Designing a nanobody against an archaeal winged helix domain

The target is an ArnR1-like winged helix-turn-helix domain-containing protein from a Thorarchaeota archaeon, possibly just one domain of it.

Target sequence: MNIQYISQPRVKELLLQLKWGDRFEEEMREALEAIHESELDFEQIKRELTESGLVLQLRGEGGNPYLALTDMGQAIADLLHEIEFILTPR

The binder is a 122-residue nanobody, numbered sequentially along its chain.

Starting design: QVQLVESGGGLVQAGGSLRLSCAASGSTSGIKSVGWYRQAPGKQRELVAVISSDGRKGYADSVEGRSTISSDNAKNTVYLQLSSLKPEDTAVYYCNAKKYDEDRGYLLYRYWGQGTQVTVSS

In silico complex, binder last:
């Protein structure tokens, strides 16, 4: 796991969306598929982030697959948000 | 600035039930989620269940179908109902709250309670 991987459009988007709250896997899959600049699919990203200890898979309402950030994943997502905030012209 | 106090732990027979309580006090506005974690002797702390401020709930596979997380906003209290308890559920259970900073909403603060012991005998 490195900064080049985390900077990829779909990976960054997943982390930034989960920063604001947990999401069902289907919601995340749909959001990431709308981003055309990446060859990584949702299952590859989920697997890598889970294995690296950034994301947890849980069971939401109806037993549906559901994603949350770990403490480490939250820290990374917060830093990504701060970087993008600082780089946004004011 | 958030204080969390767990209660409701104790000794229970396998197959039994317990309701754990997490009472929050202090600056509780802005809490985004409350989670229950547990740590058994010699094991890493693990997430058990989480409830977010929008009412969404998530459960670890190990307790799915045997646990219910809920909140009483009037009392600033989150509950974890555990049922069909097994000896492997024996652990110290901790409550955790995640709150965004009022001025810099991207900064996340995490608050922990002291823990409550759950012991399940066979």
């Amino acid at each position: 796991m490195n900064i080049q991987y985390i900077s990829q459009p779909r990976v960054k988007e997943l982390l930034l969306q989960l920063k604001w709250g947990d999401r069902f896997e289907e919601e995340m899959r749909e959001a990431l598929e709308a981003i055309h600049e990446s060859e990584l699919d949702f299952e590859q990203i989920k697997r890598e982030l889970t294995e690296s200890g950034l994301v947890l898979q849980l069971r939401g309402e109806g037993g549906n697959p559901y994603l949350a950030l770990t403490d480490m994943g939250q820290a990374i997502a917060d830093l990504l948000h701060e970087i993008e905030f600082i780089l946004t012209p004011r | 600035q958030v204080q969390l106090v767990e209660s409701g732990g104790g000794l229970v027979q396998a197959g039994g039930s317990l309701r754990l309580s997490c009472a929050a006090s202090g600056s509780t506005s802005g809490i985004k989620s409350v989670g229950w974690y547990r740590q058994a002797p010699g094991k890493q702390r693990e997430l058990v269940a989480v409830i977010s401020s929008d009412g969404r709930k998530g459960y670890a596979d190990s307790v799915e179908g045997r646990s219910t997380i809920s909140s009483d906003n009037a009392k600033n209290t989150v509950y974890l109902q555990l049922s069909s308890l097994k000896p492997e559920d024996t652990a110290v259970y901790y409550c955790n709250a995640k709150k965004y900073d009022e001025d810099r909403g991207y900064l996340l603060y995490r608050y922990w309670g002291q823990g409550t012991q759950v012991t399940v005998s066979s």

The target's site spans helical residues such as Lys19, Trp20, Asp71 and Glu82, a loop from Asp22 to Phe24, and strand residues including Leu58 and Arg59. No binder here has been made or tested, and all structures and outcomes are computed. Each variant is built on the best design so far and compared with it.

Problem: Describe how the Y59M variant is predicted to bind.

Solution: It is expected to bind more weakly than the starting design. The binder's Tyr59, in CDR2, makes a backbone-to-backbone hydrogen bond with the target's Arg59. Methionine has the same backbone groups, yet the variant cannot be placed confidently, so that bond alone does not explain the loss.

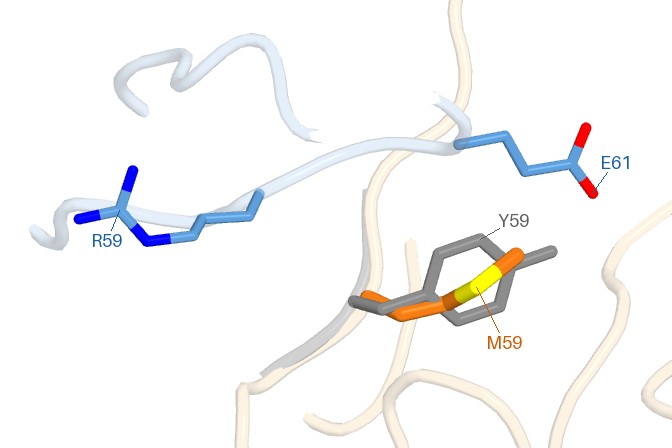
Y59M beside the target's Arg59 and Glu61, with the old side chain gray, the new one orange and target residues blue. Dashes in these pictures mark polar contacts in a single prediction; some don't hold up in repeat predictions, and the text doesn't count them.

Problem: Identify the impact of Y100H on binding strength.

Solution: Predicted strength decreases. Tyr100, in CDR3, packs against the target's Trp20 and hydrogen-bonds to the backbone of Lys19. With histidine, no reliable pose emerges; its smaller, polar ring may be a poor partner for tryptophan.

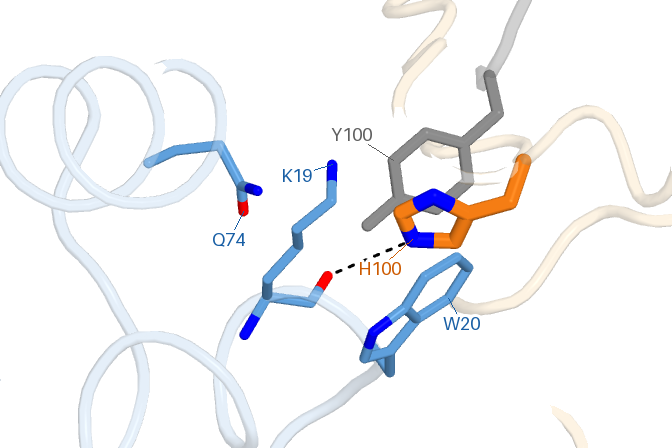
Y100H with the target's Lys19, Trp20 and Gln74.

Problem: Does Y59S represent an improvement in binding?

Solution: No, the prediction is a regression. Serine keeps a hydroxyl but drops the ring, and the pose that paired this position with the target's Arg59 becomes uncertain.

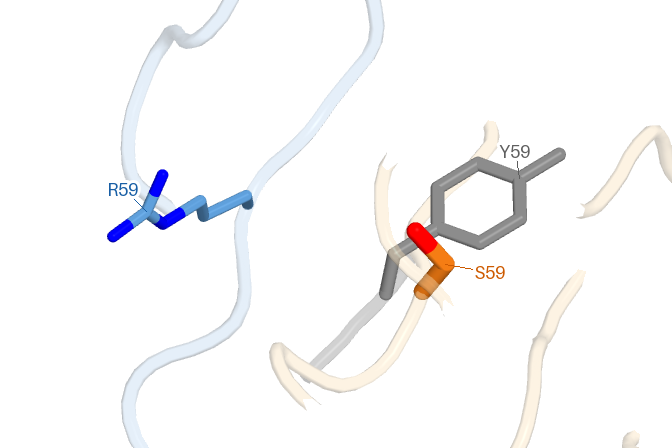
Y59S with the target's Arg59.

Problem: How does Y106V look for binding?

Solution: Poor; modelled binding deteriorates. In CDR3, Tyr106 lies against the target's His81 and Glu82, while its backbone hydrogen-bonds to Lys19. Valine yields no dependable complex, perhaps because it is too short to cover that helical surface.

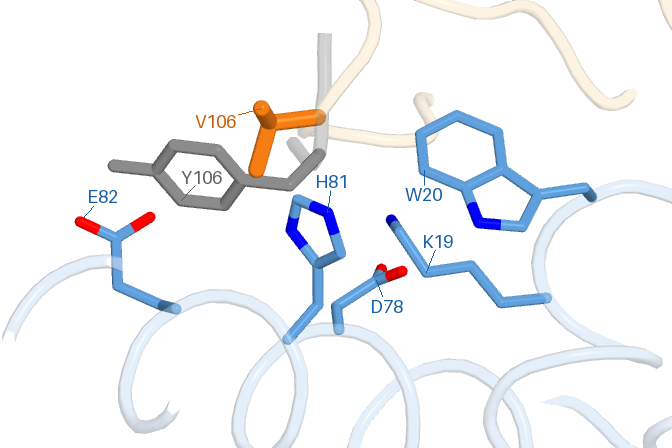
Y106V with the target's Lys19, Trp20, Asp78, His81 and Glu82.

Problem: Describe how the Y59L variant binds.

Solution: It is predicted to bind more weakly. The arrangement against the target's Arg59 is again in doubt, suggesting that hydrophobic bulk cannot stand in for tyrosine.

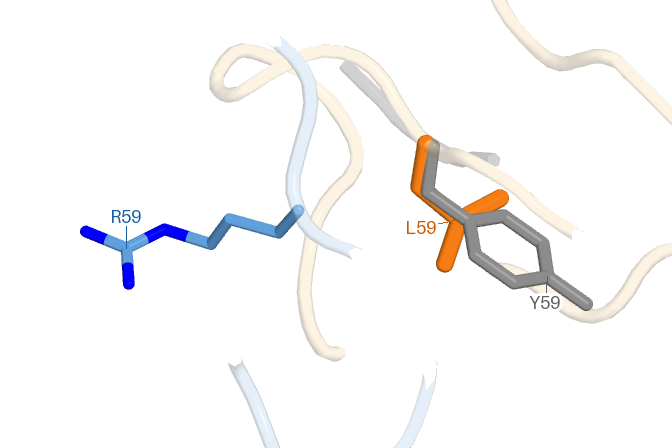
Y59L with the target's Arg59.

Problem: Identify the impact of Y59K.

Solution: Computed binding strength decreases, and the binder has no well-defined placement. Lysine brings a positive charge near the target's Arg59, but neutral replacements also lose, so repulsion need not be the cause.

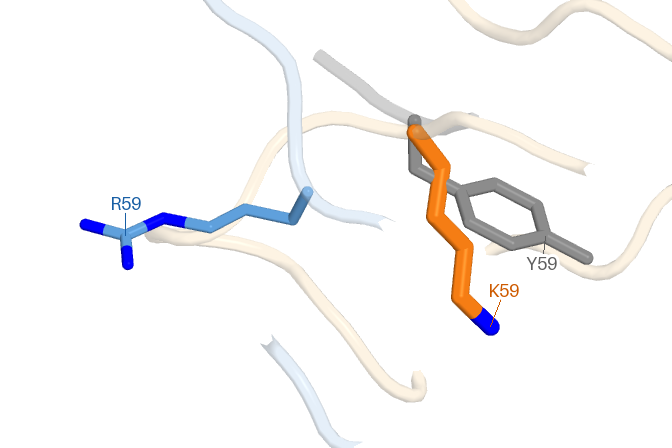
Y59K laid onto the earlier design's pose, with the target's Arg59.

Problem: Does K98L improve binding?

Solution: No, a regression is expected. Lys98, in CDR3, forms a salt bridge with the target's Asp71. Leucine offers neither charge nor hydrogen bonds, which plausibly explains why the modelled complex becomes unreliable.

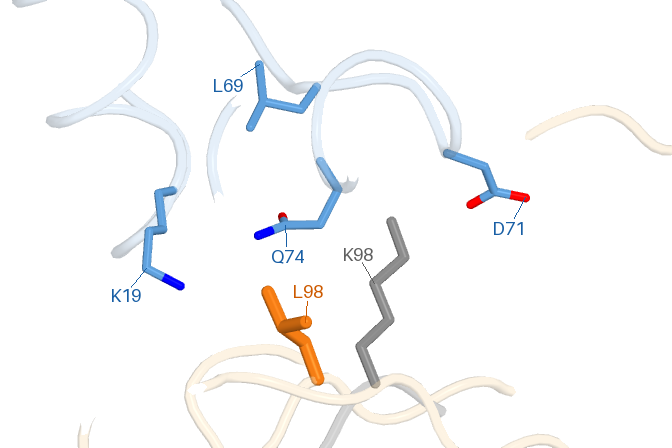
K98L with the target's Lys19, Leu69, Asp71 and Gln74.

Problem: How does G58I look for binding?

Solution: Unfavorable, with weaker predicted binding. Gly58, in CDR2, only grazes the target's Leu58, Arg59 and Tyr66. Isoleucine leaves the pose unresolved, possibly by crowding the spot where the backbones meet.

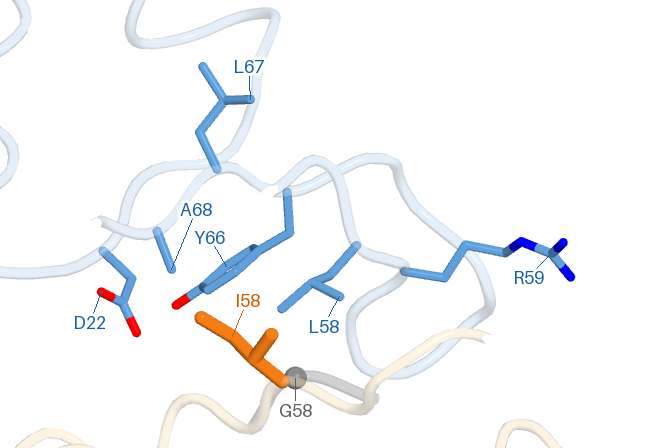
G58I with the target's Asp22, Leu58, Arg59, Tyr66, Leu67 and Ala68.

Problem: Describe how the R104K variant binds.

Solution: It is expected to bind less tightly. Arg104, in CDR3, makes a salt bridge with the target's Glu82. Lysine preserves the charge but gives no trustworthy pose, so arginine's reach or broader hydrogen-bonding group may matter.

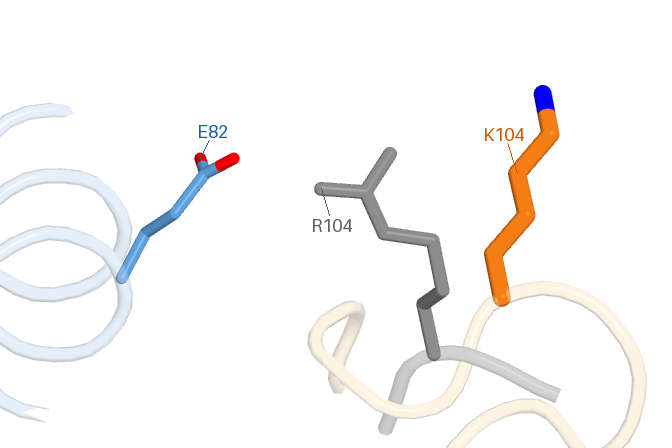
R104K with the target's Glu82.

Problem: Identify the impact of Y59E.

Solution: Predicted binding strength falls. Glutamate could in principle attract the target's Arg59, but no convincing complex replaces the backbone pairing seen with tyrosine. Neither charge suits this position.

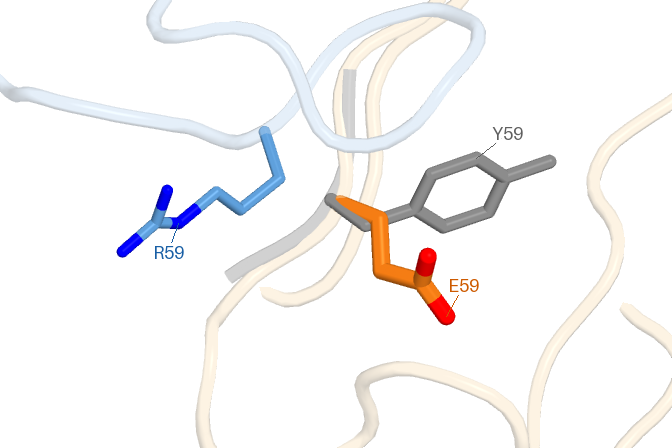
Y59E laid onto the earlier design's pose, with the target's Arg59.

Problem: Does V50P represent an improvement?

Solution: Yes, a predicted improvement. Val50, in CDR2, just brushes the target's Asp22 and Leu58, whereas proline packs against Leu58. Its compact nonpolar ring probably fits the leucine better and may steady the backbone. V50P is carried forward into the best design so far.

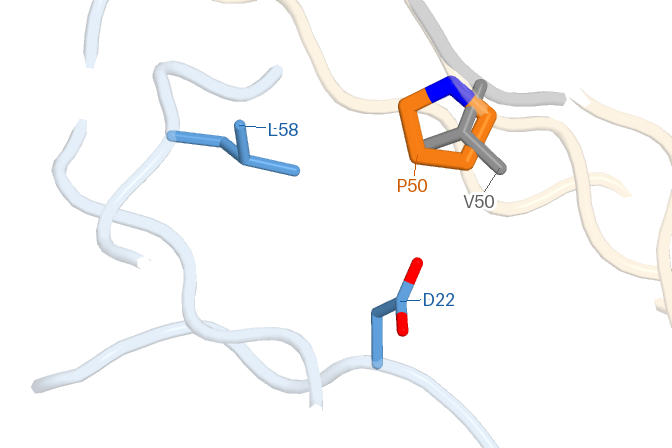
V50P with the target's Asp22 and Leu58.

Problem: How does Y106F look for binding?

Solution: Unremarkable, with predicted binding about the same. Tyr106 now rests on the target's Glu82, and phenylalanine rests on both His81 and Glu82. Together with the valine result, this suggests that the ring matters more than the hydroxyl. Tyrosine stays.

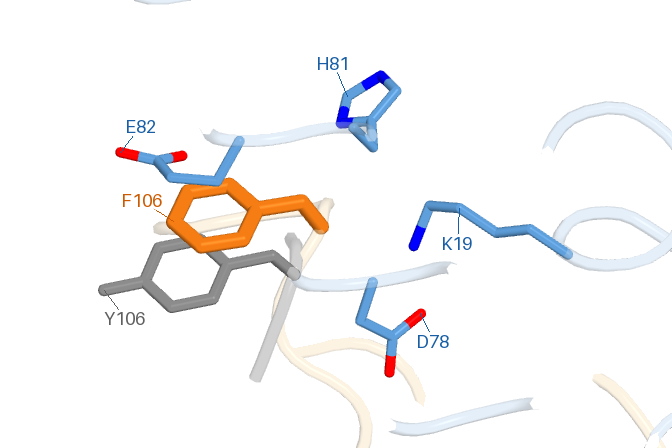
Y106F with the target's Lys19, Asp78, His81 and Glu82.

Problem: Describe how the Y100L variant binds.

Solution: In the model, it binds more weakly than the best design so far. Leucine still packs against the target's Trp20, but the hydrogen bond to the Lys19 backbone disappears, and the binder's Leu108 loses contact with Gln74. Touching Trp20 is apparently not enough.

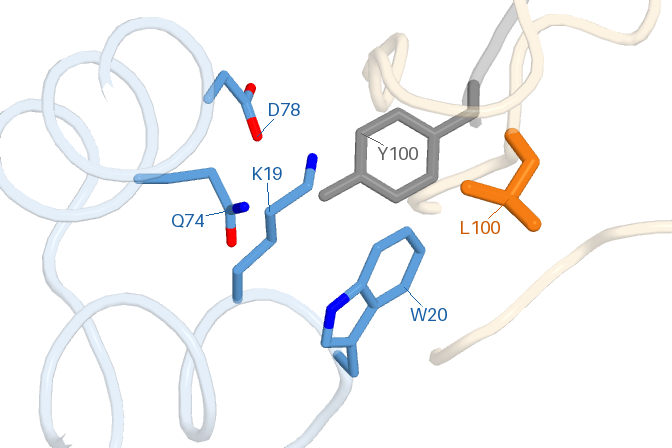
Y100L with the target's Lys19, Trp20, Gln74 and Asp78.

Problem: Identify the impact of S33R.

Solution: Predicted binding strength increases greatly. Ser33, in CDR1, has no consistent contact, while arginine reaches the target's Asp22, packing against it and forming a salt bridge. That charge pairing is the likely source of the gain.

CDR3 also rearranges: Lys98 gains a hydrogen bond to the target's Gln74, Leu108 trades Gln74 for Lys19, and Tyr100 loses its bond to the Lys19 backbone. S33R joins V50P in the best design so far.

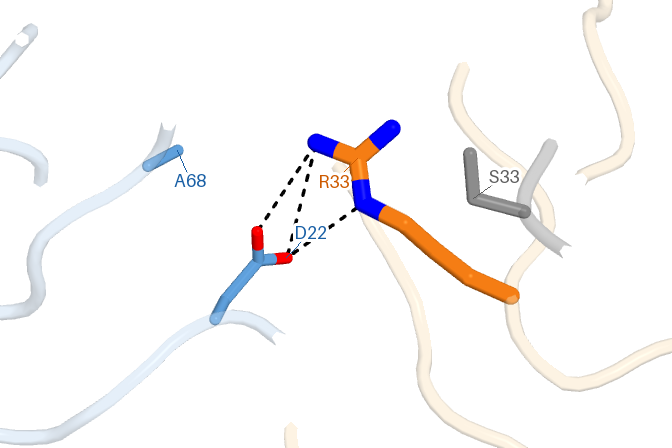
S33R with the target's Asp22 and Ala68.

Problem: Does Y59Q improve binding?

Solution: No, a large regression is predicted. The backbone bond to the target's Arg59 survives. Elsewhere, the binder's Tyr100 gains a hydrogen bond to the Trp20 backbone and Leu108 loses its packing on Lys19. These shifts hardly explain so large a drop; the Tyr59 ring may help hold CDR2 in shape.

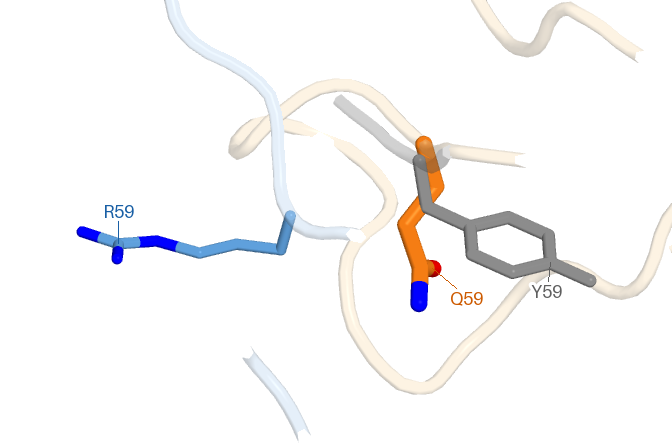
Y59Q with the target's Arg59.

Problem: How does Y100P look for binding?

Solution: Promising: modelled binding improves. Proline packs against the target's Trp20 as tyrosine does, and the binder's Tyr106 regains its backbone hydrogen bond to Lys19 and its packing on Glu82.

Proline may fix CDR3 in a favorable shape, which histidine and leucine cannot do. The background also differs, since those mutations cost a hydrogen bond that Tyr100 has already lost with Arg33 present. Y100P is kept.

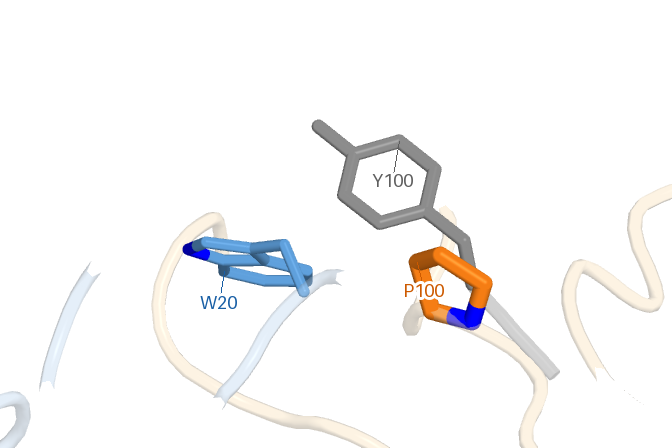
Y100P with the target's Trp20.

Problem: Describe how the L108P variant binds.

Solution: It is predicted to bind about as well as the best design so far. Proline keeps this CDR3 position against the target's Lys19 and Trp20 and adds Asp78. The binder's Lys32 and Lys98 gain packing on Trp20, and Lys98 bonds to the Lys19 backbone. However, its Arg56 leaves the target's Phe24, and its Arg110 loses a salt bridge with Asp78. Gains and losses seem to cancel, and leucine stays.

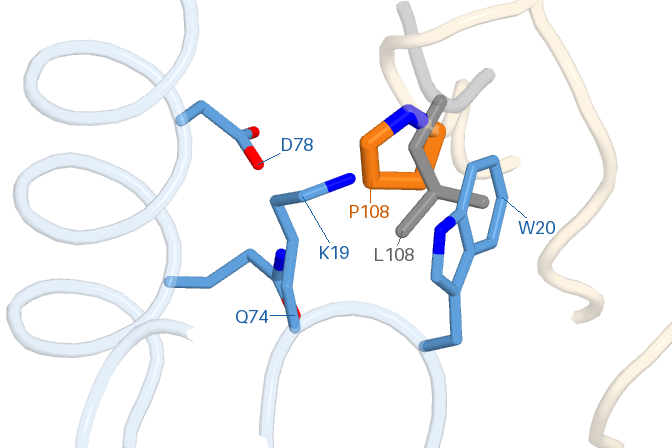
L108P with the target's Lys19, Trp20, Gln74 and Asp78.

The best design overall is S33R+V50P+Y100P. It is predicted to bind far better than the starting design, with a confidently modelled interface.

Final design: QVQLVESGGGLVQAGGSLRLSCAASGSTSGIKRVGWYRQAPGKQRELVAPISSDGRKGYADSVEGRSTISSDNAKNTVYLQLSSLKPEDTAVYYCNAKKPDEDRGYLLYRYWGQGTQVTVSS

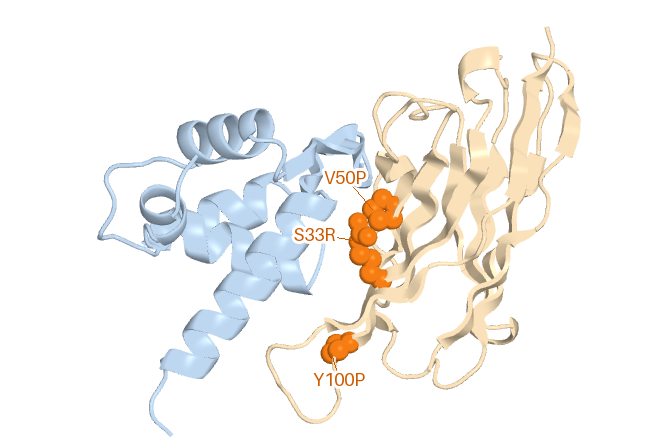
The final complex, with the target pale blue, the binder pale orange and the side chains that differ from the start as orange spheres.

Against this target, the predictions favor positive side chains facing its acidic residues, above all the binder's Arg33 at Asp22. In the final model, the binder's Arg45, Arg56 and Arg110 also pair with Asp71, Glu27 and Asp78 respectively, though no variant probes them. Lys98 supplies a polar partner for the target's Gln74.

Nonpolar packing is favored too. The binder's Leu47 and Pro50 cover the target's Leu58, while Pro100 and either leucine or proline at 108 meet Trp20. An aromatic ring at binder position 106 suits the helix bearing His81 and Glu82. Tyrosine is preferred at binder position 59, where the backbone pairs with the target's Arg59, and neighboring Gly58 is best left small.

The predictions argue against replacing the binder's Tyr59 with nonaromatic residues, shrinking Tyr106 to valine, or putting histidine or leucine at 100. In the starting design, they also disfavor leucine for Lys98 and even lysine for Arg104.